An antibody against a plant SUI1 homolog, one mutant at a time

The antibody covered a patch of helices and loops where hydrophobic side chains lay among acidic and basic ones. This surface belonged to the protein translation factor SUI1 homolog from flowering plants (Mesangiospermae).

Target sequence: MSDLDIQIPTAFDPFSEANAGDSGAAAGSKDYVHVRIQQRNGRKSLTTVQGLKKEFSYNKILKDLKKEFCCNGTVVQDPELGQVIQLQGDQRKNVSNFLVQAGIVKKEHIKIHGF

Starting antibody Fv: VH: EVQLQQSGAELVKPGASVKLSCTASGFSRKLRLAHWVKQRPEQGLEWIGRIIVLLDDTKYDPKFQGKATITADTSSNTAYLQLSSLTSEDTAVYYCARILEEDYWGQGTTLTVSS VL: DIVLTQSQKFMSTSVGDRVSVTCKASQNIGKYLAWYQQKPGQSPKALIYSASSRFSGVPDRFTGSGSGTDFTLTISNVQSEDLAEYFCQQDYSDVYTFGGGTKLEIK

The two are predicted to dock like this:
């Protein structure tokens, strides 16, 4: 077992960049987009998308996602996370593929949680 | 069969402008991302820029700022590269490309700038 | 711009050989490096992404390695159809750049 292999980029927690702070431009320039499933009691699950570039229009992205997946969704403003896209149902695979195919997120910068 | 179909060869005079096109054909899905690449003989490949079609979001190599303008038309599934104030240095083959899990490159458009 | 240097402009080899094409970045780019192949008269074709991952359909004899500033594309058991120019390309920055290319010739 190598501590360096575990502690260096390949062993990062999905939220490790949030914990790194603002110590350097290079450290903050490769933020991840996180695609998660959120269970709700007695309701359909929600898929959340967090970490898209702030300059992108979340409403344009959401509009196309809803049309493509025939699902409900909204953009919510979170005090800590900023804008978060919510989609009804388990859309993790669908939204991840859409974002990559549109060039909005590189495949290696997307983290899909809960599989 | 999936292809990016580029417009035909152009012969133009210095000082003019030209608009090259790249249309996705044989795709079951819309063109969502287009890169443009210049190749002069003995000069290799130069990335010009790309457009995220959904967002109308462009990025350029600074060397092409003011020279190149990338646009897209979602209704025609076509991306465009406009080059202005042409000089002999603009004589090249221009490629459009979509680089994803399966990359696609157009066949190239030869532009010749000659007095 | 991030400069990618391919110090060998030309390389000669024989069928069955192992050859390595190198690429040096002007700054640390992690593993954000791709390799492209361009055969005579053809459009470029992607071989490797993220320094070492092969694109679908790329033969196992093409291997990418390296991280940070020093990267290598190794072609083992060279075949005659590997006659091409090879380019590295970085996507660490929002402004992509290519290396100057390495022409592989078969004796």

All structures were modeled, and every binding outcome was a prediction drawn from them, not a measurement. Residue numbers ran sequentially along each chain, without an antibody numbering scheme.

At the start, the heavy-chain CDR-H2 loop lay against target F56, I61, F98 and I104, while the light chain met the loop from target K106 to H109.

The first mutant, heavy-chain L100→E, left predicted binding about the same and was set aside. The leucine had rested against target Q101, whereas glutamate only grazed target K106. Neighboring contacts were both gained and lost, and may have balanced out.

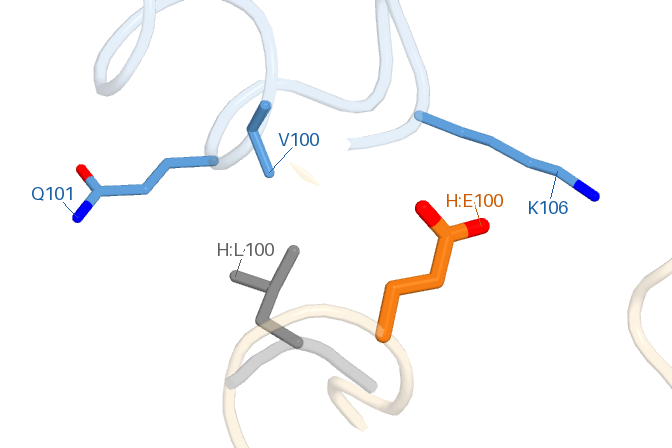
Heavy-chain L100→E near target V100, Q101 and K106, with the old side chain gray, the new one orange and target residues blue. Dashes in these pictures mark polar contacts in a single prediction; some don't hold up in repeat predictions, and the text doesn't count them.

Light-chain F55→H was predicted to strengthen binding, making this mutant the best design so far. Neither side chain at this CDR-L2 position held a steady target contact, so any effect was presumably indirect. Elsewhere, heavy-chain R98 gained a hydrogen bond to target Q101, and light-chain D91 lost its salt bridge to target K106.

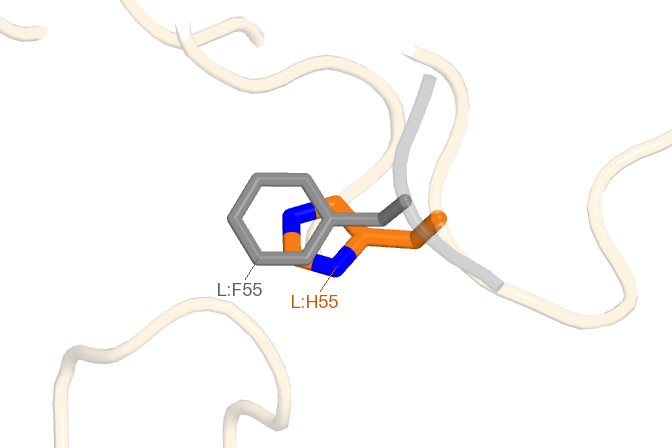
Light-chain F55→H, with no target residue close enough to draw.

With heavy-chain R32→H in CDR-H1, predicted binding was weaker, so arginine stayed. It had formed a salt bridge with target E68 while lying against target F98 and A102. Histidine kept only the alanine contact, probably because it was shorter and largely uncharged.

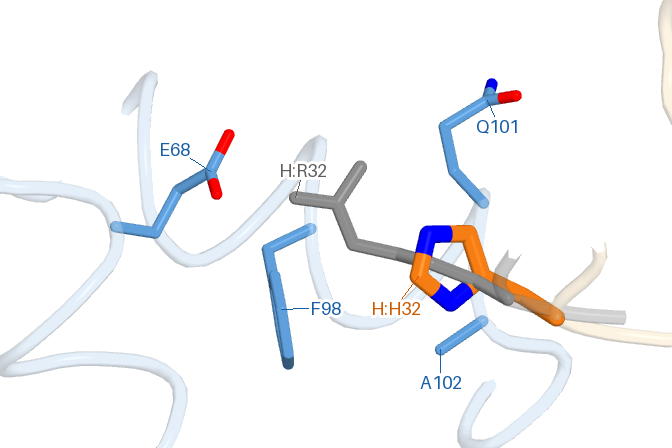
Heavy-chain R32→H with target E68, F98, Q101 and A102.

Pairing heavy-chain L54→E with light-chain D94→T was predicted to impair binding severely, and both were dropped. The leucine had touched target I61, D64 and F98, and the aspartate had paired with target K53. The mutant could not be placed reliably. An acid beside target D64 and hydrophobic residues was a plausible problem, but the two substitutions were not tested apart.

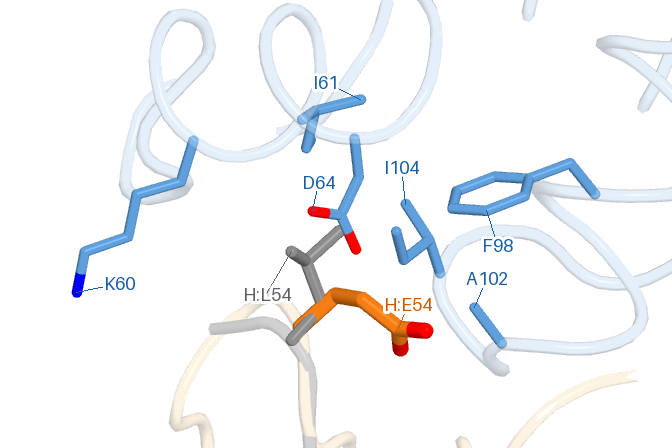
Heavy-chain L54→E overlaid on the earlier pose, near target I61, D64 and F98.

The next mutant combined heavy-chain L54→G with light-chain Y32→D and S50→N. Predicted binding was far weaker, and none was kept. No dependable pose emerged, leaving only the old contacts as clues. Glycine would have removed the leucine's packing, while aspartate would have put a negative charge near target E108, replacing a ring that touched it and hydrogen-bonded to target H109.

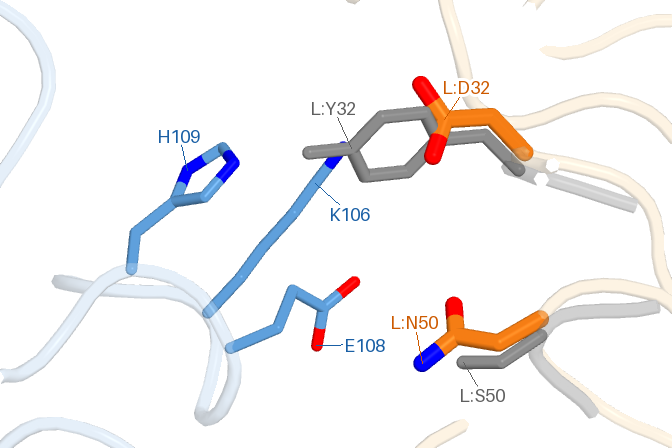
Light-chain Y32→D and S50→N overlaid on the earlier pose, near target K106, E108 and H109.

Heavy-chain K30→R made little difference to predicted binding and was not adopted. Lysine had lacked a steady partner, whereas arginine formed salt bridges with target D64 and E68, and light-chain D91 regained its bridge to target K106. Exposed ion pairs often barely repay the cost of displacing water, which may have applied here.

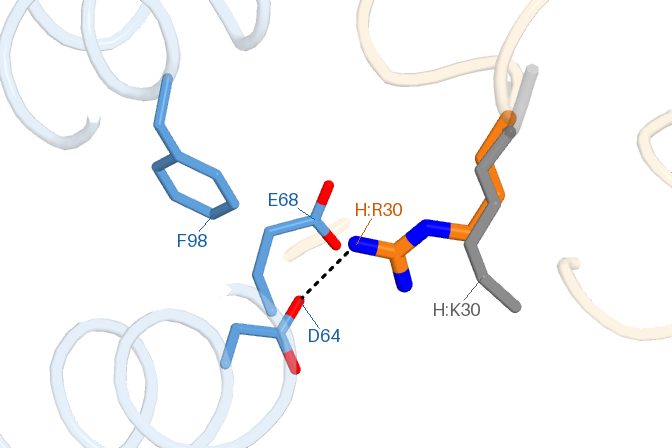
Heavy-chain K30→R with target D64, E68 and F98.

Heavy-chain K30→R, L54→T and D57→I together were predicted to improve binding, and all three entered the best design so far. In CDR-H2, threonine touched target I61 and I104 and added a hydrogen bond to target D64, suiting a spot where polar and nonpolar surfaces met. Isoleucine settled against target F56, which aspartate had only brushed. The arginine now sat near the like charge of target K67. Since it had been neutral alone, the CDR-H2 pair seemed the likelier source of the gain, though neither member was isolated.

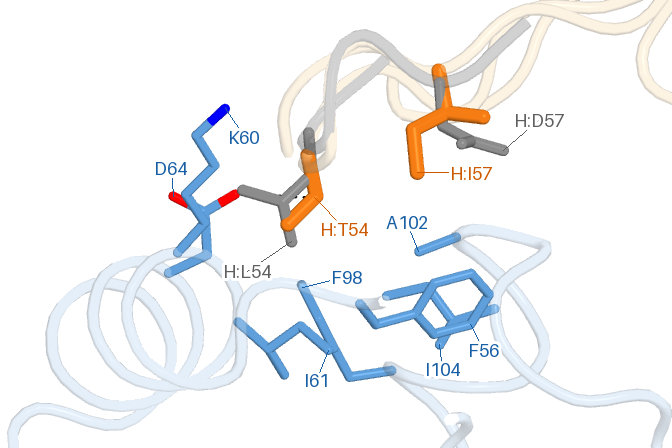
Heavy-chain L54→T and D57→I with target F56, I61, D64 and I104.

Heavy-chain R29→Y with L33→Y was predicted to weaken binding greatly, and the mutant was discarded. The first tyrosine lost a marginal contact with target E68. The second reached target A102 as well as G103, but the antibody shifted, separating heavy-chain I52 from target G103 and heavy-chain R98 and L100 from target Q101. The larger ring may have been hard to accommodate.

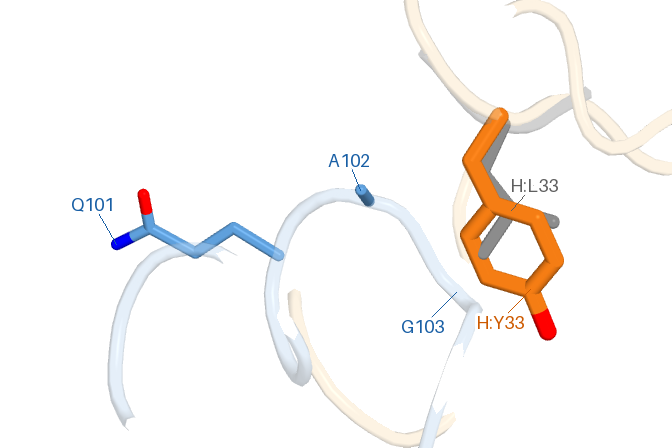
Heavy-chain L33→Y near target Q101, A102 and G103, with the earlier antibody overlaid on the new pose.

For heavy-chain R30→W and I52→V plus light-chain D91→Y, predicted binding was much weaker, and none was retained. The isoleucine had rested on target G103, and the aspartate had held target K106 through a salt bridge and a backbone hydrogen bond. Tyrosine could not supply that charge, but the mutant's pose was too uncertain to assign a cause.

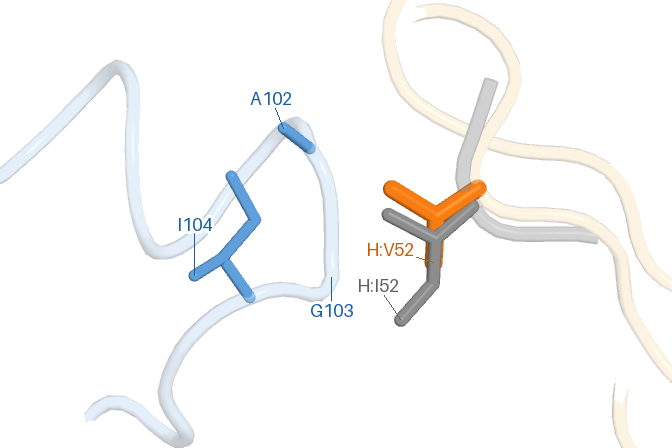
Heavy-chain I52→V overlaid on the earlier pose, near target A102, G103 and I104.

With heavy-chain R32→K and light-chain S50→R, predicted binding was stronger, and this mutant became the best design so far. Unlike the earlier histidine, lysine preserved the salt bridge to target E68 and the packing against target F98 and A102, and it also reached target Q101. In CDR-L2, arginine turned a hydrogen bond with target E108 into a salt bridge. Both positive side chains thus faced acids, and either substitution could have contributed.

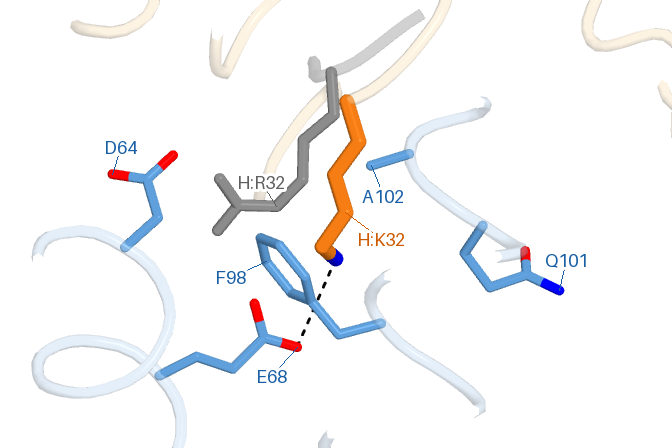
Heavy-chain R32→K with target E68, F98, Q101 and A102.

Heavy-chain E101→D with light-chain D94→E left predicted binding essentially unchanged, and neither was carried forward. The shortened CDR-H3 acid lost its salt bridge to target K107, while the lengthened CDR-L3 acid, previously without a steady partner, formed one with target K53. One bridge may have offset the other.

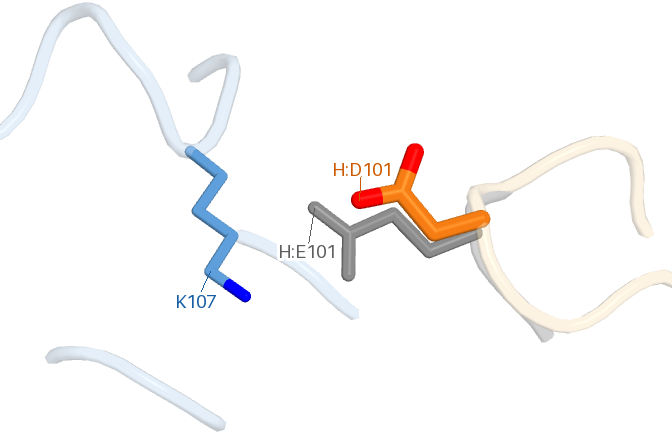
Heavy-chain E101→D with target K107.

Heavy-chain E101→D was then paired with light-chain Y49→Q. Predicted binding again held level, and the best design so far stood. Aspartate traded the bridge to target K107 for contact with target V100, and heavy-chain R98 and L100 let go of target Q101. The light-chain framework position had no steady contact before or after. With no replacement bridge this time, the one to target K107 looked dispensable.

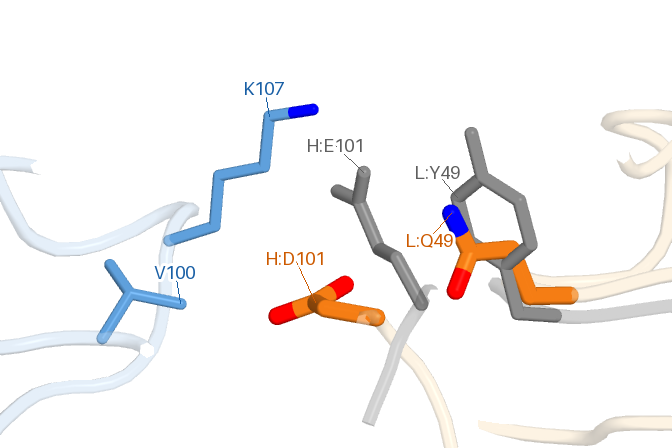
Heavy-chain E101→D and light-chain Y49→Q with target V100 and K107.

The single substitution heavy-chain L55→S was predicted to weaken binding sharply and was rejected. Leucine had nestled among target F56, S57, I61 and I104, and with serine no reliable pose was found. A small polar side chain probably could not cover this largely hydrophobic patch. Because nothing else changed, this was direct evidence of the position's importance in the model.

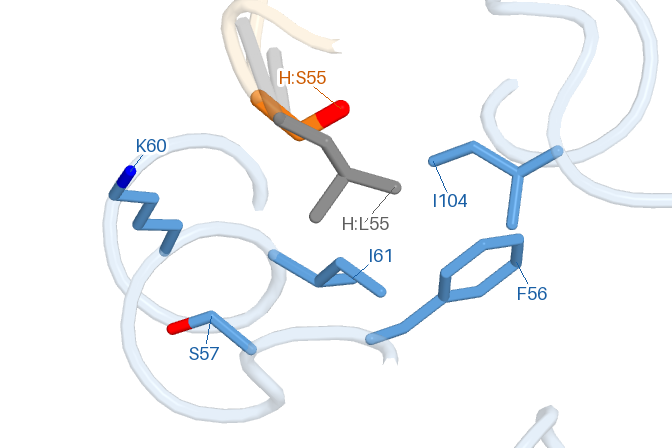
Heavy-chain L55→S overlaid on the earlier pose, near target F56, S57, I61 and I104.

A mutant carrying heavy-chain I52→A and E101→W with light-chain D94→Y was predicted to impair binding greatly and went no further. Its placement was uncertain. Alanine may have left a gap over target G103, and tryptophan may have crowded the space by target K107, while the light-chain aspartate had no steady contact to lose.

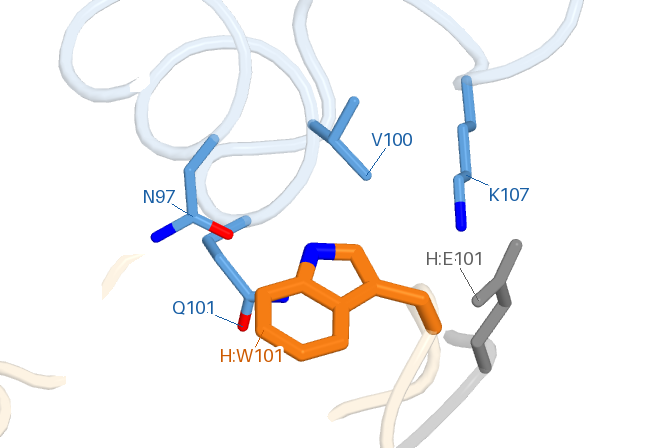
Heavy-chain E101→W overlaid on the earlier pose, near target N97, V100, Q101 and K107.

Heavy-chain R30→Q and R98→W, together with light-chain R50→I, made predicted binding far weaker and were not kept. Heavy-chain R30 had by now paired with target E68, whereas glutamine found no steady partner. Isoleucine touched target E108 without complementing its charge. Tryptophan still hydrogen-bonded to target Q101, through that residue's backbone, but heavy-chain T54 lost its bond to target D64. Losing polar contacts with three target acids plausibly outweighed the added packing.

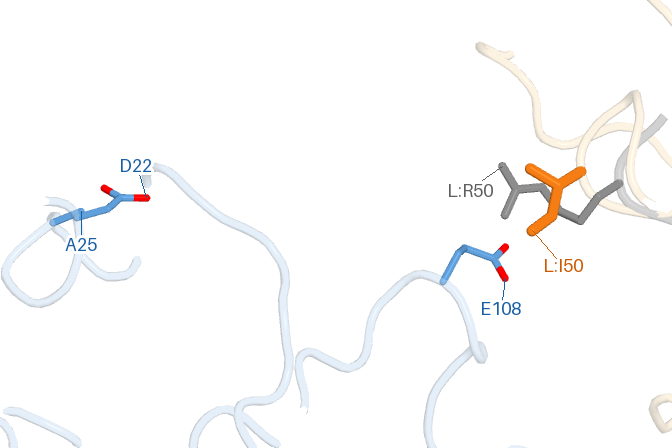
Light-chain R50→I with target D22, A25 and E108.

Heavy-chain L33→N with light-chain R50→H was predicted to impair binding, so neither was adopted. Asparagine gained a hydrogen bond to the backbone of target Q101 but gave up the leucine's contact with target G103. Histidine scarcely reached target E108, where arginine had formed a salt bridge. CDR-H3 also lost contacts with target Q101 and K107, so the cost may have been spread over several sites.

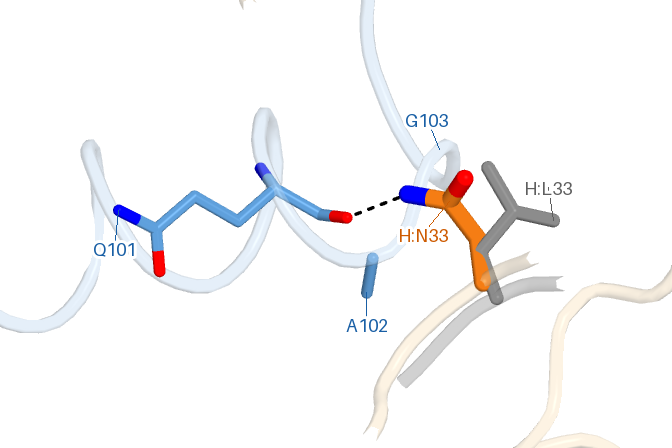
Heavy-chain L33→N with target Q101, A102 and G103.

The overall best design carried heavy-chain K30→R, R32→K, L54→T and D57→I, with light-chain S50→R and F55→H. Its predicted binding was far stronger than that of the starting antibody, and its interface was modeled with confidence.

Final sequence: VH: EVQLQQSGAELVKPGASVKLSCTASGFSRRLKLAHWVKQRPEQGLEWIGRIIVTLDITKYDPKFQGKATITADTSSNTAYLQLSSLTSEDTAVYYCARILEEDYWGQGTTLTVSS VL: DIVLTQSQKFMSTSVGDRVSVTCKASQNIGKYLAWYQQKPGQSPKALIYRASSRHSGVPDRFTGSGSGTDFTLTISNVQSEDLAEYFCQQDYSDVYTFGGGTKLEIK

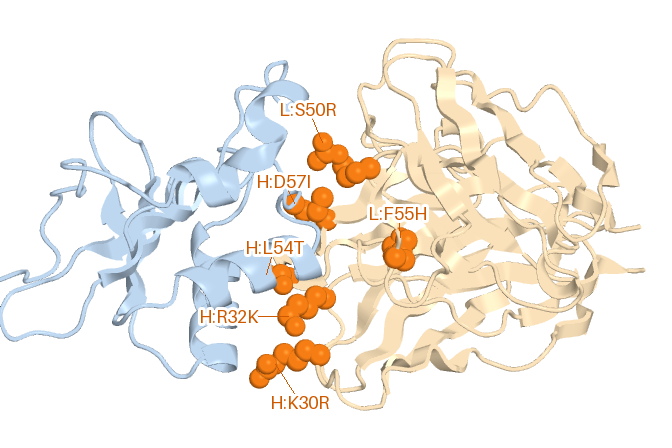
The whole final complex, with the target pale blue, the antibody pale orange and side chains that differ from the start as orange spheres.

The predictions favored a binder that covered target F56, I61 and I104 with hydrophobic side chains, most clearly heavy-chain L55. Beside it, heavy-chain I57 and T54 were favored as part of a group, the threonine offering a hydroxyl to target D64. Long, positive side chains suited heavy-chain position 32, facing target E68, and probably light-chain position 50, facing target E108. Light-chain H55 helped for reasons the contacts left unclear.

On the less direct evidence of combined substitutions, the predictions also favored keeping aliphatic heavy-chain L33 and I52 over target G103, aromatic light-chain Y32 by target H109, and acidic light-chain D91 by target K106. They argued against serine at heavy-chain 55 and histidine at heavy-chain 32, and more tentatively against glutamate or glycine at heavy-chain 54 and new bulky aromatics across the interface. Extra salt bridges alone were no guarantee of stronger predicted binding.